# Side-chain substitutions in a minibinder against an archaeal DNA-binding protein

The target was a DNA-binding protein from Archaea, with the sequence: MAPEDEGGEEAQDPRQRLYQQRMQQLQMEMKKKELLRRMLSDPAYERMMNVRLSNPELYEKVVQSLAYVAQSGKRMDKISDGQLYSLLGKMTEKRETSIEFRRK

The starting design was a 92-residue minibinder: HEEEGENGFYRFLFKIPENAHIMTIVLMIALGLVDEEELEQIEIILRENEDVSPEDLRYVLRAIDPNDPRARRFREFVERLLEERERRRRRQ

Structure prediction before any mutation:
């Protein structure tokens, strides 16, 4: 039994660590997609896959919030593409922020 | 006999992490999943949570169906709270 000076993380095989990280990422992806398939109509699901590519930050926020909506216990129909499109528009703004007036 | 079902929505709202709190409320309102009593519970949460920003309140306003007369009071509440929070932020 050899004592270790600093031991921190004994080296697990670097390949094993990378493999575990990849598996965790895959598992998270599968859970997100399963949630989206459960809550969204087919066209709405396709729209979210496009959002995942074009605006991954928004994708993650919407997925997280839908997970909590599912936990609310509320009965709901699948979200239609029109509903999703409207929600995404409300959550993103293309605005001219320099137009805000000041109060003084 | 009052079981916990009476406050189930309120408890659910308190379990949501703060970083997802507003977006989840926004989605539930926009999807029509909250009734008038639940909107009153949301008002309490928005007022008591000092970390709710003016940007968050603008998201809430956008979620409200402008044609739903039952949400009129809630909209007026959020507009007023937004003004108060914007005023506080501009103090510096």
């Amino acid at each position: 039994m050899a004592p270790e000076d600093e031991g921190g993380e004994e080296a697990q095989d670097p390949r094993q660590r990378l493999y575990q990280q990849r598996m965790q990422q895959l598992q998270m992806e599968m859970k997100k997609k399963e949630l989206l398939r459960r809550m969204l109509s087919d066209p709405a699901y396709e729209r979210m896959m496009n959002v995942r590519l074009s605006n991954p930050e928004l994708y993650e926020k919407v997925v997280q919030s839908l997970a909590y909506v599912a936990q609310s216990g509320k009965r709901m129909d699948k979200i239609s593409d029109g509903q999703l499109y409207s929600l995404l528009g409300k959550m993103t703004e293309k605005r001219e922020t320099s137009i805000e007036f000041r109060r003084k | 006999h009052e079981e916990e079902g009476e406050n189930g929505f309120y408890r659910f709202l308190f379990k949501i992490p703060e970083n997802a709190h507003i977006m989840t409320i926004v989605l539930m309102i926009a999807l029509g999943l909250v009734d008038e009593e639940e909107l009153e519970q949301i008002e309490i949460i928005l007022r008591e949570n000092e970390d709710v920003s003016p940007e968050d309140l603008r998201y809430v306003l956008r979620a409200i169906d402008p044609n739903d007369p039952r949400a009129r009071r809630f909209r007026e509440f959020v507009e007023r709270l937004l003004e108060e929070r914007e005023r506080r932020r501009r103090r510096q």

The site was largely helical. It combined the target's hydrophobic Leu66, Tyr68, Val69, Leu87 and Met91 with polar neighbours and with loop residues including Lys74, Met76 and Ile79. The binder laid its second helix across this surface, flanked by its loops and other helices. All structures and binding changes reported here were computational predictions, not observations. Each step modified the incumbent, the best design up to that point.

1. Predicted affinity following P17L and E38I was far lower. The binder's loop residue Pro17 had rested against target Tyr68, and Glu38, in its third helix, had formed a salt bridge with target Lys74. The variant could not be placed reliably, and the loss of loop rigidity, of charge, or of both may have been responsible.

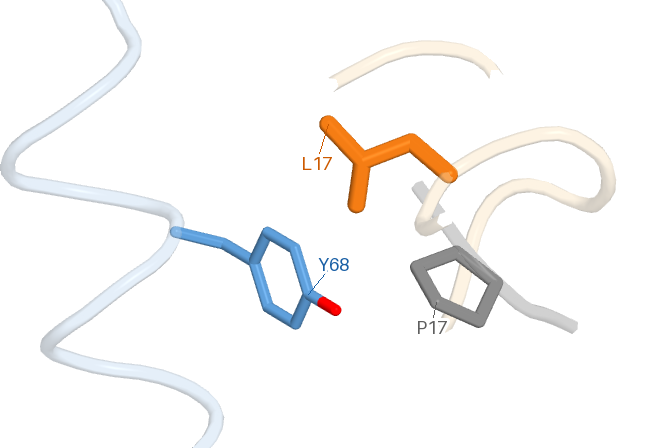
P17L beside target Tyr68, overlaid on the earlier pose, with the old side chain gray, the new one orange and the target blue. The close-ups each come from a single predicted structure, whose polar contacts are dashed; the discussion ignores those that don't recur across predictions.

2. The computed verdict on L33M was strongly detrimental. Leu33, in the loop after the binder's second helix, had contacted target Lys74 and Met76 and made a backbone hydrogen bond to Lys74. No dependable complex emerged; the more flexible methionine perhaps supported this loop less well.

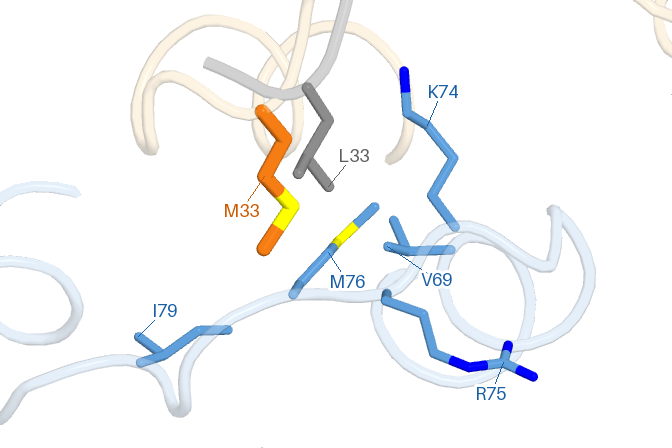
L33M with target Val69, Lys74, Arg75, Met76 and Ile79.

3. With A20F and M28E, the design was a much weaker predicted binder than the incumbent. The binder's loop residue Ala20 had adjoined target Gln64 and Tyr68, while Met28, in its second helix, had covered target Val69, Ser72 and Lys74. The new arrangement was uncertain, leaving both crowding by phenylalanine and burial of a charge as plausible causes.

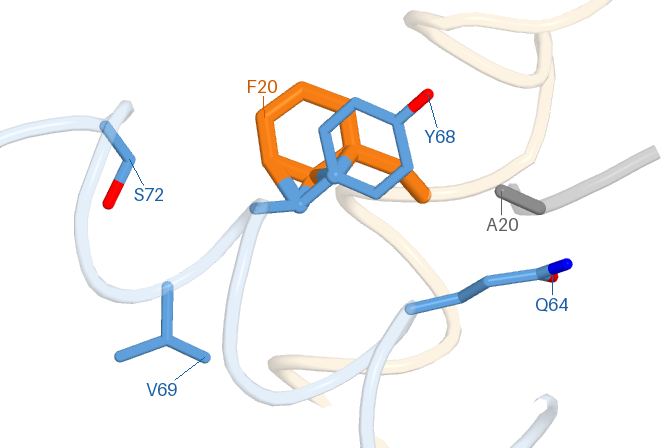
A20F with target Gln64, Tyr68, Val69 and Ser72.

4. Modelled affinity after E38D fell steeply, and no convincing binding mode remained. Aspartate kept the binder's negative charge but shortened the side chain by one methylene group, suggesting that the salt bridge to target Lys74 depended on reach as well as charge.

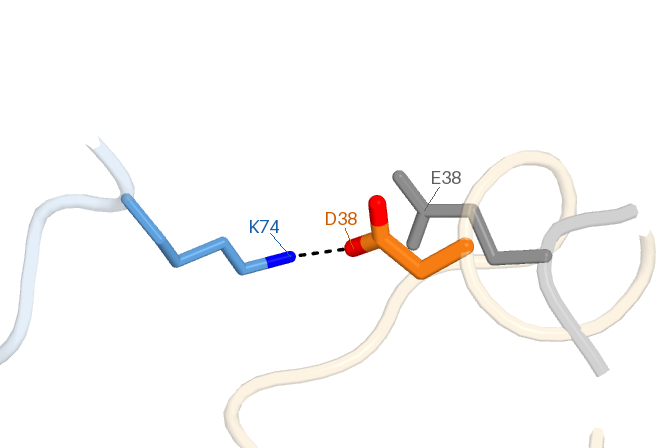
E38D beside target Lys74.

5. L27I was predicted to be highly detrimental. Leu27, in the binder's second helix, had sat centrally among target Ser65, Leu66, Val69, Leu87 and Met91. Isoleucine has the same size but branches nearer the backbone, which may have spoiled the fit in this design, although there was no trustworthy structure to confirm it.

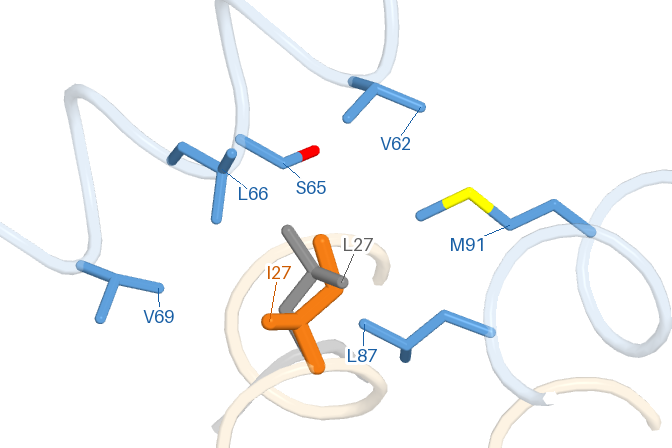
L27I among target Val62, Ser65, Leu66, Val69, Leu87 and Met91.

6. As a variant of the incumbent, M23R was expected to bind far more weakly. Met23, also in the binder's second helix, had lain against target Ser65 and Met91. Arginine's placement was unresolved, but its charge was probably ill suited to a partly nonpolar surface near target Lys61.

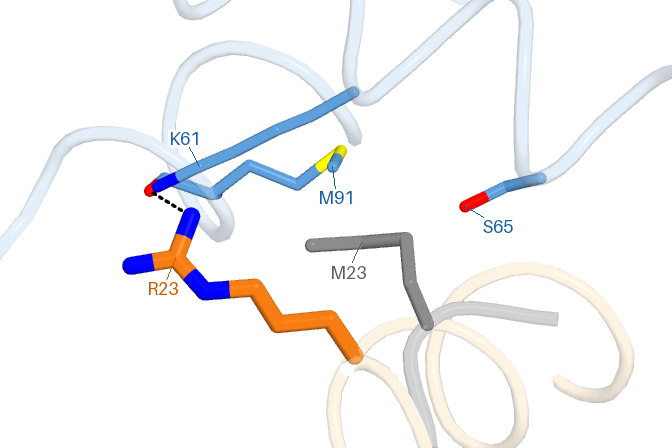
M23R with target Lys61, Ser65 and Met91.

7. Computed affinity following I16M and P17A was lower. In the binder's loop, Met16 preserved isoleucine's contact with target Tyr68, whereas Ala17 lost proline's. Binder His21 and Tyr59 gained contacts with target Tyr68 and Lys94 respectively, but binder Ala20 left target Gln64 and Tyr68, and binder Met23 left target Ser65. The loop had apparently shifted, though neither substitution could be singled out.

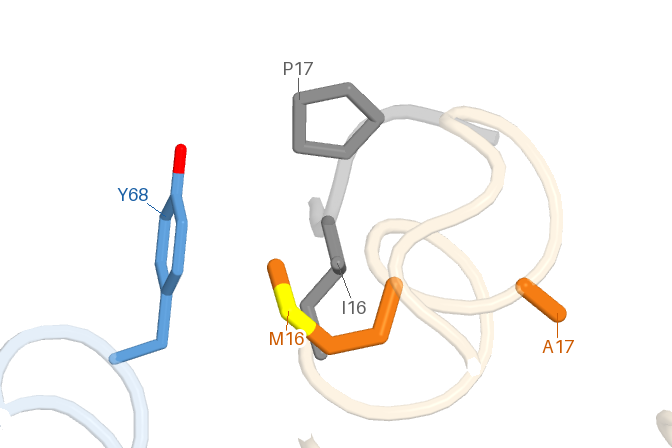
I16M and P17A beside target Tyr68, with the old binder overlaid on the new pose.

8. The prediction for L31F was severely unfavourable. Leu31, late in the binder's second helix, had nestled against target Ile79 and Leu87. A larger, rigid ring may not have fitted between these aliphatic side chains, but the variant's complex was too uncertain to show this.

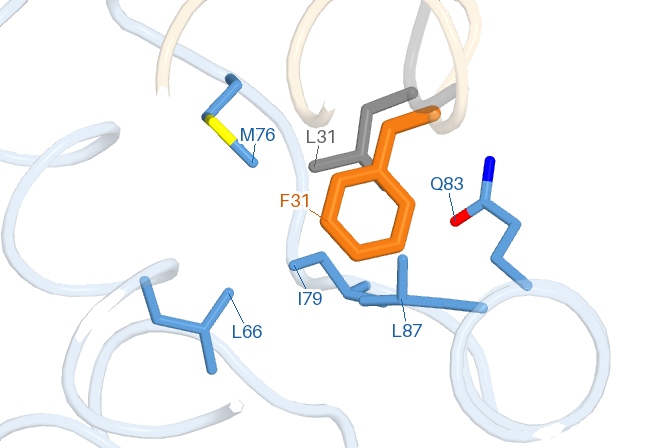
L31F among target Leu66, Met76, Ile79, Gln83 and Leu87.

9. L33Q gave a far weaker modelled binder than the incumbent, with no well-defined position on the target. Glutamine could in principle retain the backbone hydrogen bond, so the likelier cost was a polar amide where leucine had covered target Met76 and the hydrocarbon stem of Lys74.

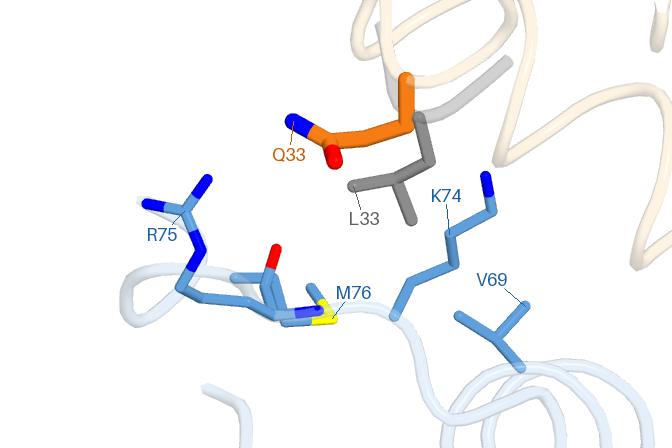
L33Q overlaid on the earlier pose, with target Val69, Lys74, Arg75 and Met76.

10. Predicted affinity after T24V and Y59M dropped sharply. Thr24, in the binder's second helix, had only grazed target Ser65, Tyr68 and Val69, while Tyr59, in its fourth, had leaned on target Met91. Both substitutions removed a hydroxyl and the second also removed a ring, but with no reliable complex this step could not separate their effects.

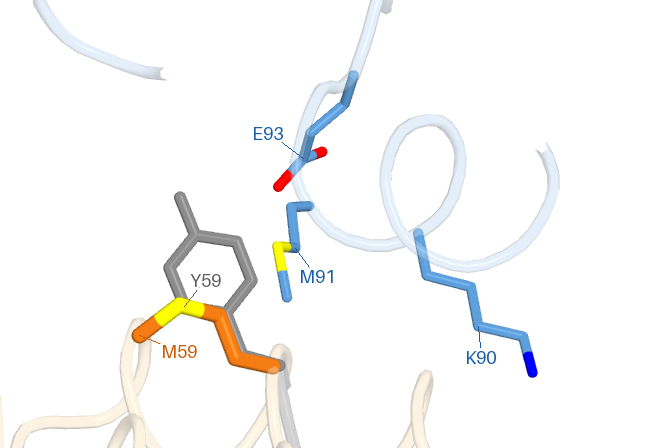
Y59M overlaid on the earlier pose, with target Lys90, Met91 and Glu93.

11. For T24V alone, the computed verdict was strongly detrimental, again without a settled binding mode. This substitution was therefore sufficient to account for the preceding loss. The faint contacts of binder Thr24 did not explain the result; since valine is nearly the same shape, the hydroxyl may have mattered.

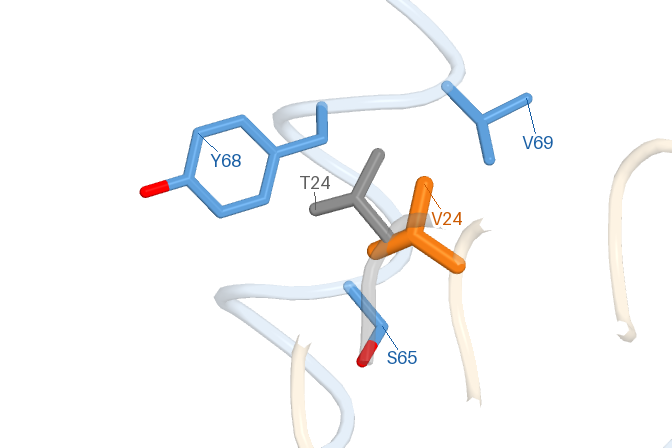
T24V with target Ser65, Tyr68 and Val69.

12. The variant carrying L27Y and L33Q was expected to bind much more weakly than the incumbent, and its interface was undefined. L33Q had already been damaging alone. Tyrosine may also have crowded the space between target Leu66, Val69 and Leu87, but its own effect remained unknown.

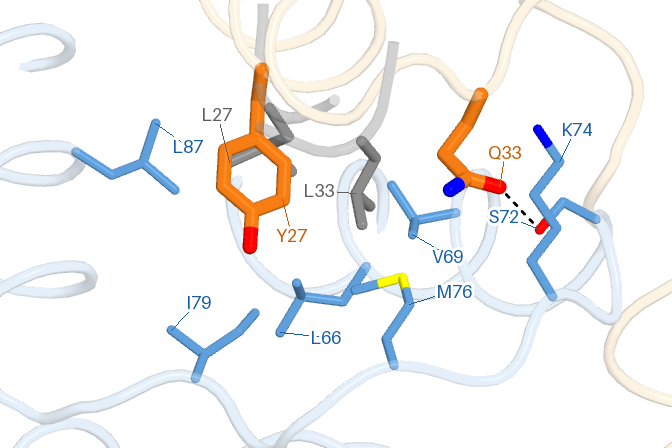
L27Y and L33Q with target residues including Leu66, Val69, Lys74, Met76 and Leu87.

13. Modelled affinity following L33I was far lower, with no credible placement of the binder. Even an isomer thus failed to replace leucine against target Lys74 and Met76. Together with the methionine and glutamine results, this implied a need for leucine's particular shape, beyond hydrophobicity alone.

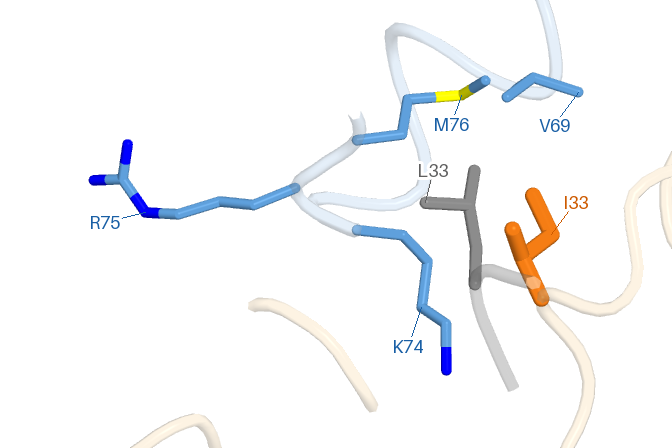
L33I with target Val69, Lys74, Arg75 and Met76.

14. Y59M alone was predicted to be beneficial, and the variant replaced the starting design as the incumbent. Binder Met59 maintained tyrosine's contact with target Met91. Elsewhere, binder Ala30 reached target Lys90, while binder Met28 parted from target Val69. A slimmer, flexible side chain may have let the binder settle more comfortably around target Met91, a benefit that T24V had masked in step 10.

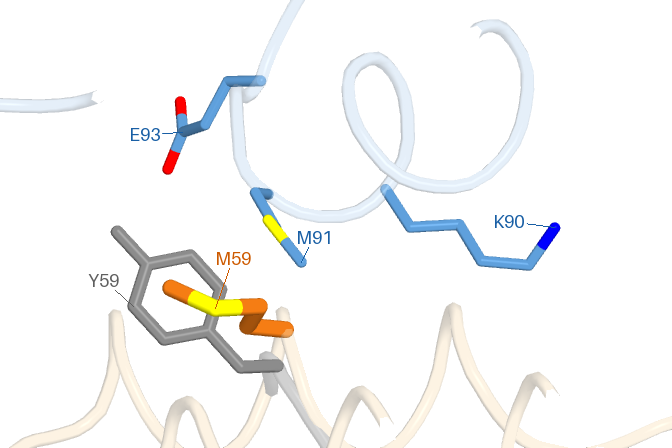
Y59M with target Lys90, Met91 and Glu93.

15. With L27S and M59I, the design was a far weaker predicted binder than the new incumbent and could not be positioned with confidence. Serine removed most of binder Leu27's nonpolar bulk from the centre of the site, and isoleucine put a stiffer, branched residue beside target Met91. Either could have disrupted the packing.

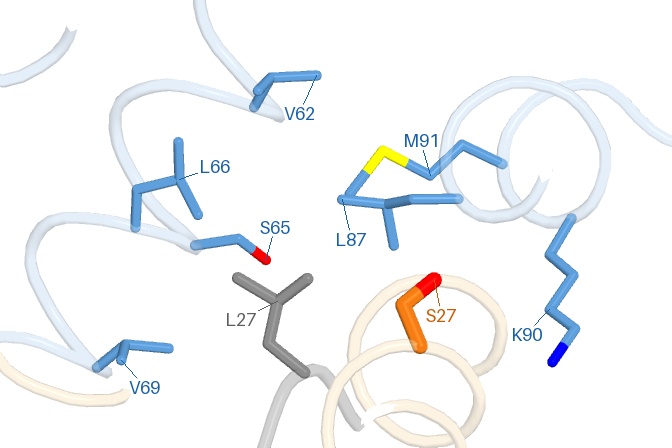
L27S with target residues including Ser65, Leu66, Val69, Leu87 and Met91.

16. Computed affinity following L27I, now alongside Met59, was higher, and the substitution was retained. Binder Ile27 touched the same target residues as leucine had. Binder Met28 picked up contacts with target Val69 and Ser72, while binder Leu31 exchanged target Leu87 for Gln83. Only binder position 59 distinguished this variant from that of step 5, so methionine there apparently permitted a fit that tyrosine had not, perhaps because both binder positions adjoined target Met91.

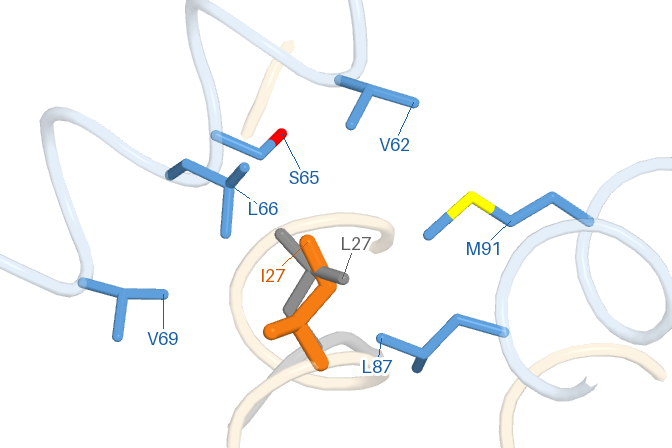
L27I surrounded by target Val62, Ser65, Leu66, Val69, Leu87 and Met91.

17. The modelled verdict on K15R with I45F was beneficial, and both were carried forward. In the binder's first helix, Lys15 had skimmed target Tyr68, and Arg15 only brushed Tyr68 and Gln71. Position 45, in its third helix, made no persistent target contact before or after. Binder Asn19 gained a hydrogen bond to target Gln64, while binder Ala20 lost touch with target Tyr68. The direct contacts did not explain the gain, and neither substitution could be credited alone.

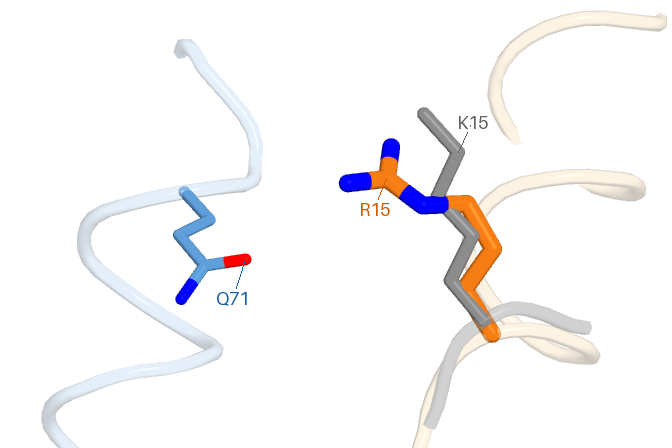
K15R beside target Gln71.

The best design overall carried K15R, L27I, I45F and Y59M. It had a confidently modelled interface and was predicted to bind far better than the starting design.

Its sequence was: HEEEGENGFYRFLFRIPENAHIMTIVIMIALGLVDEEELEQIEIFLRENEDVSPEDLRMVLRAIDPNDPRARRFREFVERLLEERERRRRRQ

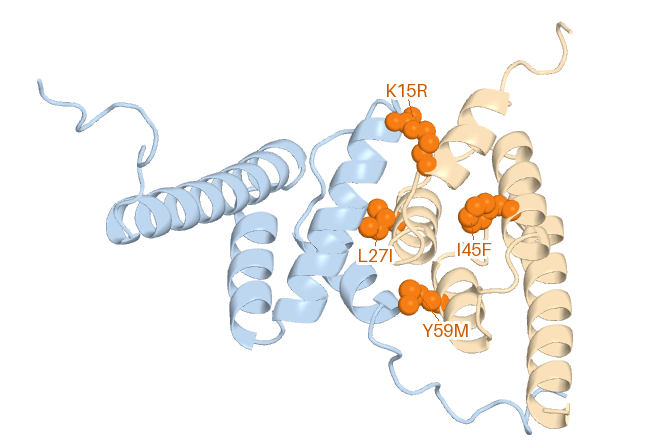
The final complex, with the target pale blue, the binder pale orange and side chains differing from the start as orange spheres.

Taken together, the predictions favoured a binder helix presenting nonaromatic, hydrophobic side chains to this target. Binder Met23, Ile27, Met28 and Leu31 covered the surface around target Leu66, Val69, Ile79, Leu87 and Met91, supported by a flexible methionine at binder position 59. Isoleucine was preferred at position 27 only with that methionine present, so the two positions were best treated as a pair.

Around this core, the favoured binder gathered Phe12, Ile16, Pro17 and Thr24 against target Tyr68, and held target Lys74 with leucine at position 33 and the longer acidic residue, glutamate, at 38. Binder Asn19 hydrogen-bonded to target Gln64, and binder Arg62 to the backbone of target Lys90. Binder Arg15 and Phe45 were supported only as a combination.

The predictions argued against arginine at binder position 23, phenylalanine at 31 and glutamine at 33. They also disfavoured the seemingly conservative T24V, L33M, L33I and E38D, which suggested that shape, reach and polarity each had to match closely. All of these were assessed only in the starting design, however, and position 27 showed that a predicted preference could reverse when another residue changed.